# Fitting a helical minibinder to ribosomal protein uL23

The site on uL23, a protein of the large ribosomal subunit, asked a binder to cover nonpolar surface while accommodating the charges beside it. Val61, Ile64, Leu121 and Ile130 offered hydrocarbon side chains, but Glu58, Glu65 and Asp122 brought carboxylates, which are costly to bury without a partner.

Target sequence: MAPKAKKEAPAPPKAEAKAKALKAKKAVLKGVHSHKKKEDPRNKLDHYAIIKFPLTTESAVKKIEDNNTLVFIVDVKASKHQIKQAVKKLYDIDVAKVNTLIRPDREKKACVRLAPDYNALDVANKTGII

Starting binder: EFEMKRRRFRRYYERTDDRMFRMRFRRFLRAVRDYEMYERLARSSGDRRYYRRLARRSSLRALKLALRMKLAIQEAQ

Folding the sequences together gives this model.
Amino acid sequence: MAPKAKKEAPAPPKAEAKAKALKAKKAVLKGVHSHKKKEDPRNKLDHYAIIKFPLTTESAVKKIEDNNTLVFIVDVKASKHQIKQAVKKLYDIDVAKVNTLIRPDREKKACVRLAPDYNALDVANKTGII
Amino acid sequence: EFEMKRRRFRRYYERTDDRMFRMRFRRFLRAVRDYEMYERLARSSGDRRYYRRLARRSSLRALKLALRMKLAIQEAQ
Repeated sequence: MAPKAKKEAPAPPKAEAKAKALKAKKAVLKGVHSHKKKEDPRNKLDHYAIIKFPLTTESAVKKIEDNNTLVFIVDVKASKHQIKQAVKKLYDIDVAKVNTLIRPDREKKACVRLAPDYNALDVANKTGII
Repeated sequence: EFEMKRRRFRRYYERTDDRMFRMRFRRFLRAVRDYEMYERLARSSGDRRYYRRLARRSSLRALKLALRMKLAIQEAQ
């Protein structure tokens, strides 16, 4: 086995520093309202709860191919800004524009156009749509 | 990069008689072969940027075909 000797090198220094910062914040959680609590849970959606699932209908596939756009079903209460931030955080990409539509079945569809330096086919591949 | 997709789509290719799917799978394999060829040329030639661009084109064709194949499998279920 040739592990390339570098498999842990890409992560340890940065991940360790980031992990330590996260652990310090968790250690304070019990007695304080950390920035994790700054958002009102009754009125604000968690980033992961906002994005329900990607669509892979014929029209959604066409938008991935032709318009650099991913299509999601999202929480109906989510604003365009919340959807933009959730997609950026969940998929680690930049978003150029979000268009939303409430479908007749009361689900919200979000068409998320990616920034030009990202390709929707690549993102679909990474996220399991493909 | 395409090994898992090749295996997954081949399993369905072996049990479907969907002519469009079978055509897309053959084209997918060709696009992947071209991608791998251009990646090798990019590593071994003095014209690395040119061959990486061709590899990129072939990779995107493979992904488009994979997306359509995924949709076809989904619709058959």

The 77-residue binder met this site mainly through its third helix, where the edited positions lay unless otherwise stated. Edits always refer to the binder, and the residues they contacted belong to the target. Each candidate was compared with the parent, the best design up to that point. All structures and binding effects here were computed, and only experiment could confirm them.

## 1. Leu63Met

The first candidate put methionine in place of Leu63, which lay against the target's Leu121, Asn125 and Ile130. Predicted affinity fell sharply, and no reliable bound arrangement emerged. Methionine is also nonpolar, so the branched shape of leucine probably mattered.

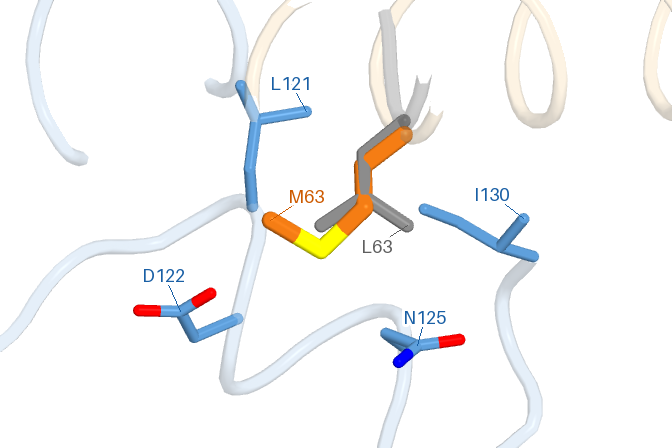
Leu63Met overlaid on the parent's pose near target Leu121, Asn125 and Ile130, with the old side chain gray, the new one orange and target residues blue. Here and below, any dashes link polar atoms that lie close in one sampled model; only those that persist from model to model count as bonds in the text.

## 2. Lys5Ile/Ala66Ile/Leu71Trp

Lys5, in the first helix, hydrogen-bonded to Asn125 and touched Ile130. Ala66 grazed Ile130, while Leu71 rested on Thr57, Glu58 and Val61. With all three replaced, computed binding went down steeply and the binder's placement became uncertain. A lost hydrogen bond or added bulk could have been responsible.

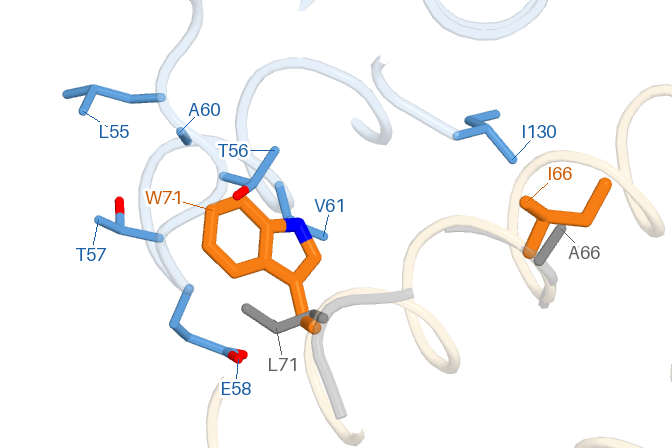
Leu71Trp and Ala66Ile overlaid on the parent's pose near target Thr57, Glu58, Val61 and Ile130.

## 3. Leu67Ile

Leu67, nestled among the target's Val61, Ile64 and Ile130, was exchanged for its isomer. The result was a large fall in predicted affinity, without a dependable pose. Isoleucine branches closer to the backbone, which may have spoiled a close fit despite its identical composition.

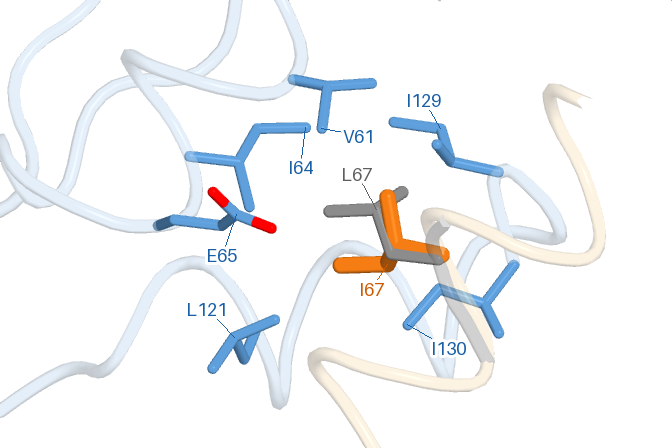
Leu67Ile overlaid on the parent's pose among target Val61, Ile64 and Ile130.

## 4. Leu63Tyr

An aromatic side chain was next tried where Leu63 met Leu121, Asn125 and Ile130. Computed binding went far down, leaving the complex poorly defined. Together with the methionine result, this suggested a space suited to leucine and unaccommodating toward longer side chains.

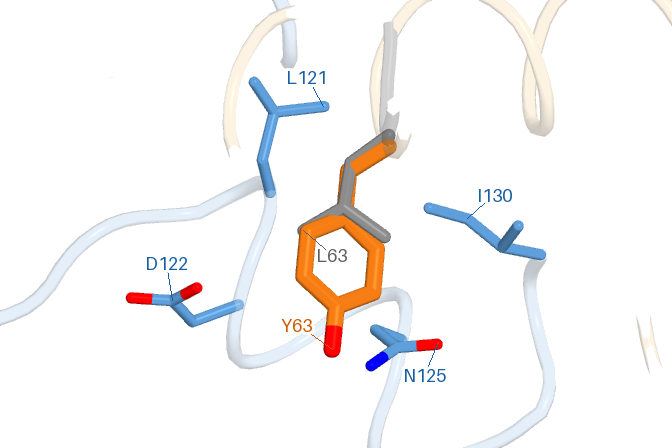
Leu63Tyr overlaid on the parent's pose beside target Leu121, Asn125 and Ile130.

## 5. Leu67His

Histidine replaced the leucine that contacted Val61, Ile64 and Ile130. Predicted affinity fell heavily, and the binder could not be placed with confidence. A flat, polar ring was presumably a poor match in both shape and chemistry for these aliphatic neighbors.

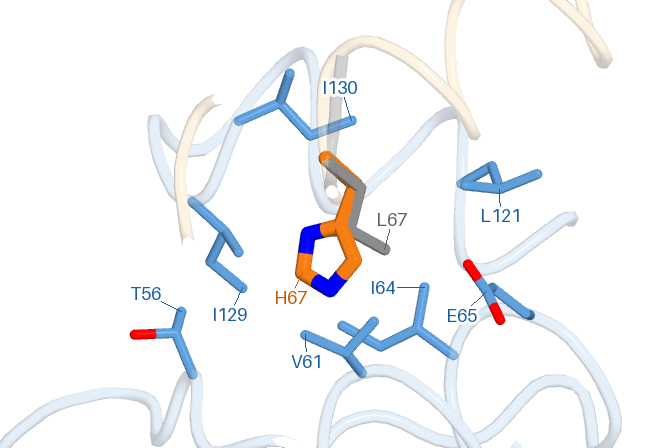
Leu67His overlaid on the parent's pose near target Val61, Ile64 and Ile130.

## 6. Leu60Ala

This edit trimmed Leu60, which leaned against the target's Leu121, to a methyl group. Computed binding went down markedly, with no trustworthy pose. Alanine was probably too short to maintain the contact.

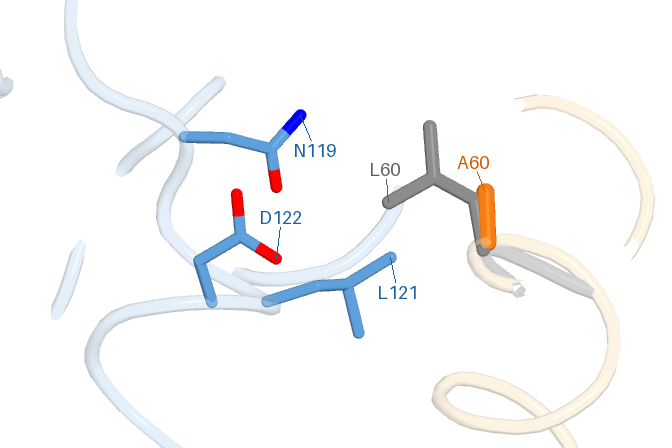
Leu60Ala overlaid on the parent's pose beside target Asn119, Leu121 and Asp122.

## 7. Glu75Lys

The charge was reversed at Glu75, which had no persistent contact with the target. Predicted affinity rose, and this candidate became the parent. Lys75 formed a salt bridge with the target's Glu58, although the binder's Gln74 lost its hydrogen bond to the backbone of Thr56. Replacing a like charge with an opposite one near Glu58 plausibly outweighed that loss.

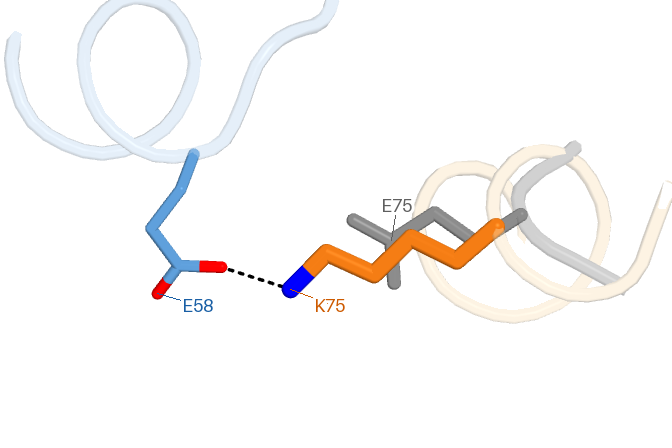
Glu75Lys with target Glu58.

## 8. Leu60Ile/Lys64Val/Leu71Glu

Leu60 and Lys64 both touched Leu121, and Leu71 lay by Glu58 and Val61. Changing them together sent computed binding far down and left the pose unresolved. Glutamate may have been repelled by Glu58, and isoleucine and valine are less favorable in helices, but these effects were not separated.

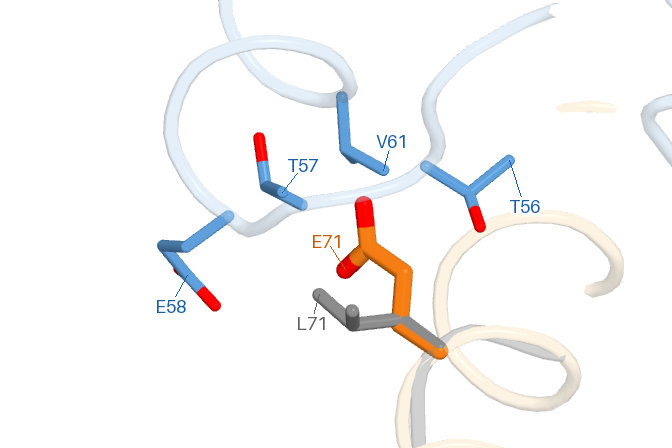
Leu71Glu overlaid on the parent's pose near target Thr57, Glu58 and Val61.

## 9. Arg68Met

Methionine replaced Arg68, which formed salt bridges with Glu58 and Glu65 and lay across Val61. Predicted affinity fell a long way, and no convincing complex was obtained. Methionine could supply nonpolar contact but no charge, suggesting that pairing with the glutamates was essential to this position's role.

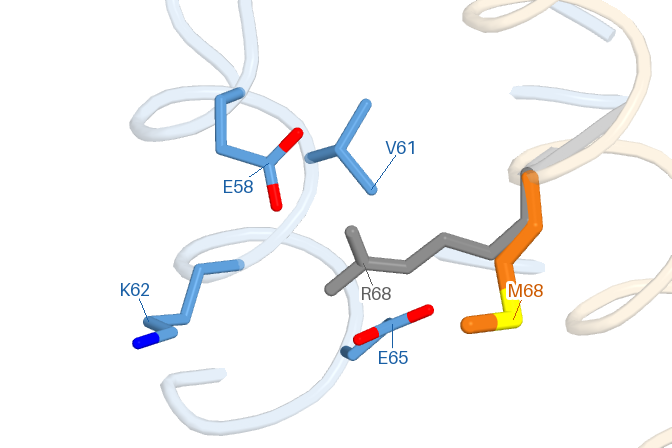
Arg68Met overlaid on the parent's pose near target Glu58, Val61 and Glu65.

## 10. Ala66Phe

Ala66, which only brushed Ile130, was enlarged to phenylalanine. Computed binding went down severely, and the binding mode was uncertain. The slight original contact explained little, though there may have been no room for a ring.

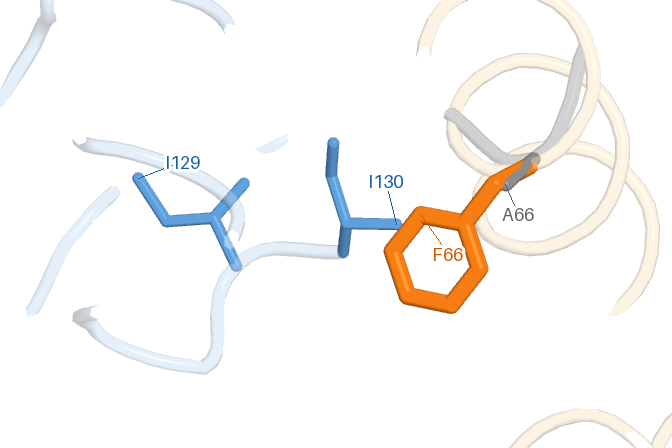
Ala66Phe overlaid on the parent's pose beside target Ile129 and Ile130.

## 11. Glu14Arg/Leu60Asn/Lys75Glu

This candidate altered Glu14, a first-helix residue without lasting target contact, along with Leu60 beside Leu121 and Lys75, the partner of Glu58. Predicted affinity was essentially unchanged, so the parent was retained. Asn60 still touched Leu121 and added a hydrogen bond to Asn119, whereas neither Arg14 nor Glu75 engaged the target. The new bond may have offset the lost salt bridge.

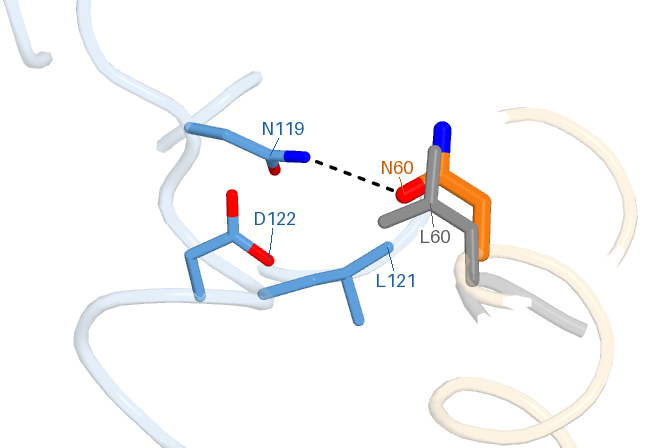
Leu60Asn with target Asn119, Leu121 and Asp122.

## 12. Leu60Gln/Lys64Glu/Lys75Phe

Both Leu60 and Lys64, the neighbors of Leu121, were replaced, as was Lys75 opposite Glu58. A steep drop in computed binding followed, with no credible pose. Removing positive charge and adding a carboxylate probably suited the acidic site badly, although no single edit could be blamed.

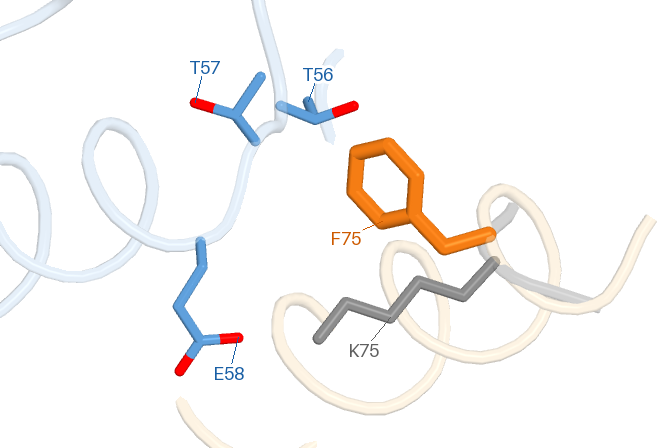
Lys75Phe overlaid on the parent's pose near target Thr56, Thr57 and Glu58.

## 13. Leu67Tyr

Tyrosine took the place of Leu67 amid Val61, Ile64 and Ile130. Predicted affinity fell drastically, and the binder found no well-defined position. With isoleucine and histidine also disfavored, this cluster appeared to select for leucine's particular shape.

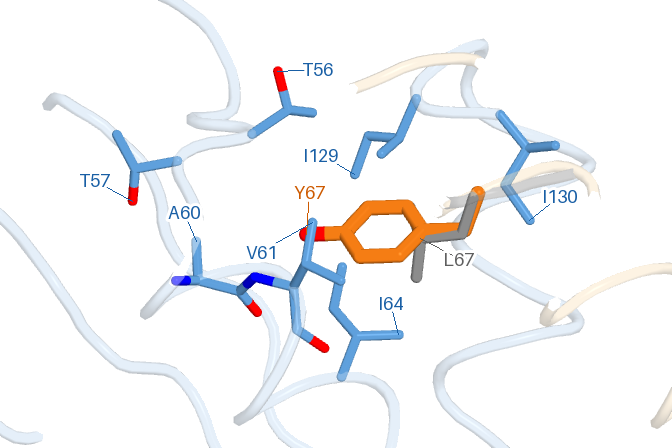
Leu67Tyr overlaid on the parent's pose among target Val61, Ile64 and Ile130.

## 14. Met23Arg/Leu60Asn/Ala66Ile

Met23, in the second helix, had no sustained target contact, while Leu60 touched Leu121 and Ala66 skimmed Ile130. Computed binding went down greatly when all three were edited. Asn60 again bonded to Asn119, Ile66 pressed against Ile130, and Arg23 remained unengaged.

Elsewhere, the binder's Lys5 traded its hydrogen bond to Asn125 and its packing against Ile130 for a bond to the Ile130 backbone. Its Lys70 lost a hydrogen bond to the backbone of Gly128. Ile66 may have crowded this end of the target, though Arg23 could also have contributed.

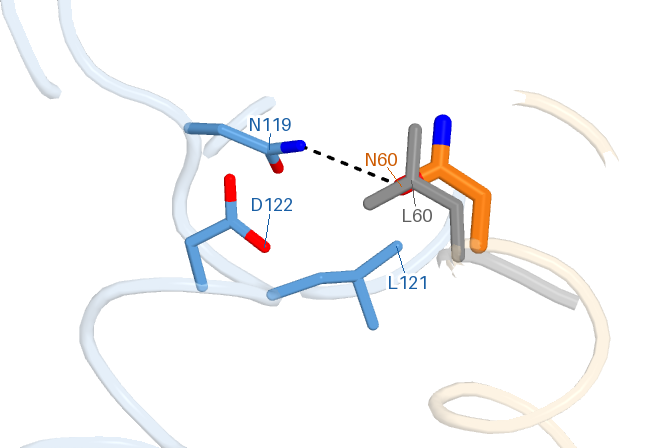
Leu60Asn beside target Asn119, Leu121 and Asp122.

## 15. Lys64Glu/Arg68Gln/Leu71Met

These edits replaced Lys64 beside Leu121, Arg68 between Glu58 and Glu65, and Leu71 over Val61. Predicted affinity fell far below the parent's, and the pose could not be established. Losing the arginine's charge may have sufficed, as the Arg68Met result suggested, but the other edits were not tested alone.

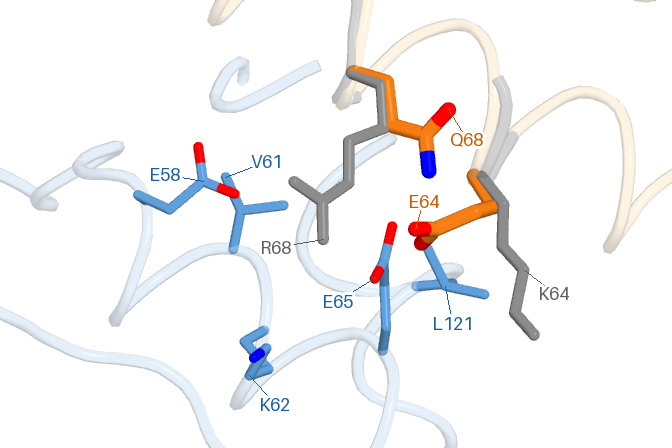
Lys64Glu and Arg68Gln overlaid on the parent's pose near target Glu58, Glu65 and Leu121.

## 16. Arg56Ala/Ala66Leu/Arg68Tyr

Arg56 paired with Asp122, Ala66 lightly touched Ile130, and Arg68 bridged Glu58 and Glu65. On their replacement, computed binding went down sharply. The binder adopted a different pose, with Ala56 against the target's Leu90 and Tyr91, Leu66 against its Thr56, and Tyr68 lacking a stable partner. The salt bridges had probably helped to fix the helix's orientation.

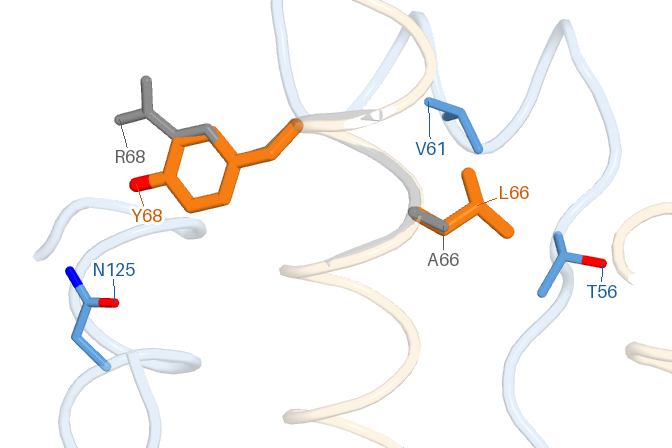
Arg68Tyr and Ala66Leu, with the parent overlaid on the new pose, near target Thr56, Val61 and Asn125.

## 17. Tyr35Leu/Gly46Ser/Leu60Asn

Neither Tyr35, in the second helix, nor Gly46, in a loop, made regular contact with the target, whereas Leu60 rested against Leu121. Predicted affinity rose, and all three edits passed into the new parent.

The pose shifted, and Asn60 hydrogen-bonded to Asn119 while preserving contact with Leu121. Leu35 and Ser46 stayed out of the interface. The amide plausibly suited this partly polar spot, but it was never tested alone and had accompanied mixed outcomes, so indirect effects of the other edits remained possible.

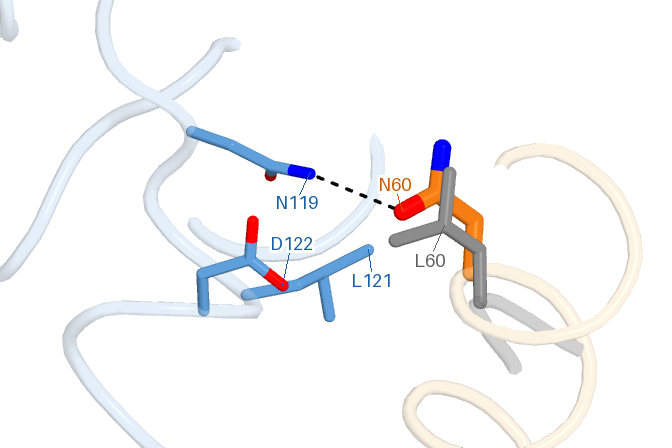
Leu60Asn near target Asn119, Leu121 and Asp122.

## 18. Ser59Lys

Lysine was introduced at Ser59, which had no consistent target partner. Computed binding went up, and the edit was kept. The pose shifted, with Lys59 making only glancing contact with Asp122. So slight a contact hardly explained the gain, although longer-range attraction to the carboxylate may have helped.

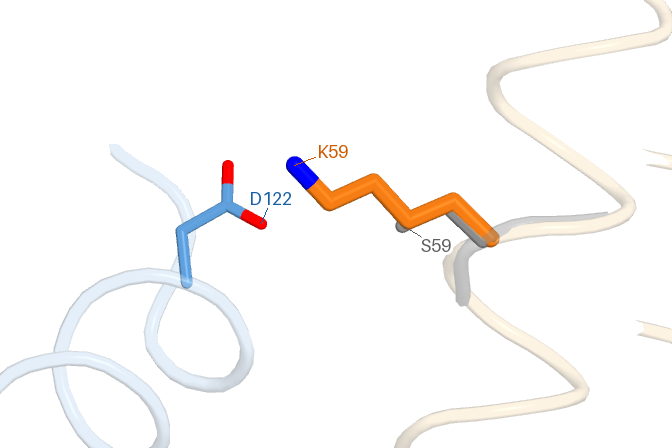
Ser59Lys with target Asp122.

## What the site favored

Candidate 18 was the best overall, carrying Tyr35Leu/Gly46Ser/Ser59Lys/Leu60Asn/Glu75Lys. Its predicted affinity was far above that of the starting binder, and its interface was modelled with confidence.

Final binder: EFEMKRRRFRRYYERTDDRMFRMRFRRFLRAVRDLEMYERLARSSSDRRYYRRLARRSKNRALKLALRMKLAIQKAQ

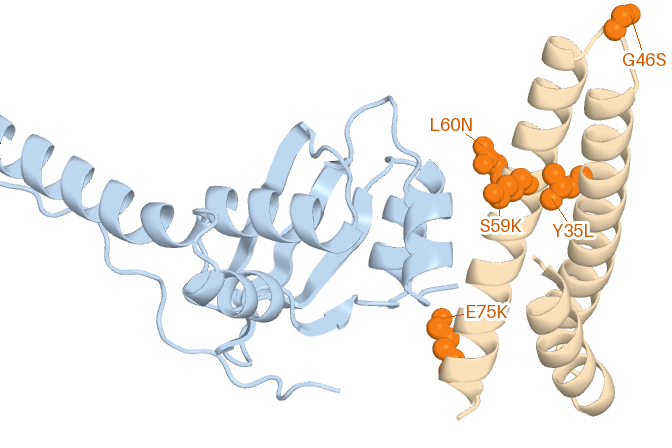
The whole final complex, with the target pale blue, the binder pale orange and side chains that differ from the start as orange spheres.

The predictions favored a nonpolar core with leucine at binder positions 63 and 67, covering the target's Leu121, Ile130, Val61 and Ile64. Leu71 extended this surface over Val61, although it was only varied in combination.

Around the core, they favored positive side chains facing the target's acids: Arg68 toward Glu58 and Glu65, Lys75 toward Glu58, and Arg56 and Lys59 near Asp122. Binder position 60 appeared to need enough length to reach Leu121, with asparagine also able to bond to Asn119. The binder's Lys64 lay against Glu65 and Leu121, while its Lys5, Lys70 and Gln74 supplied hydrogen bonds to Asn125, the Gly128 and Ile129 backbone, and Thr56, respectively.

The changes to avoid, on these predictions, were reshaping the central leucines, even conservatively, enlarging Ala66, shortening position 60 to alanine, removing the charge of Arg68 and probably placing carboxylates near the target's own.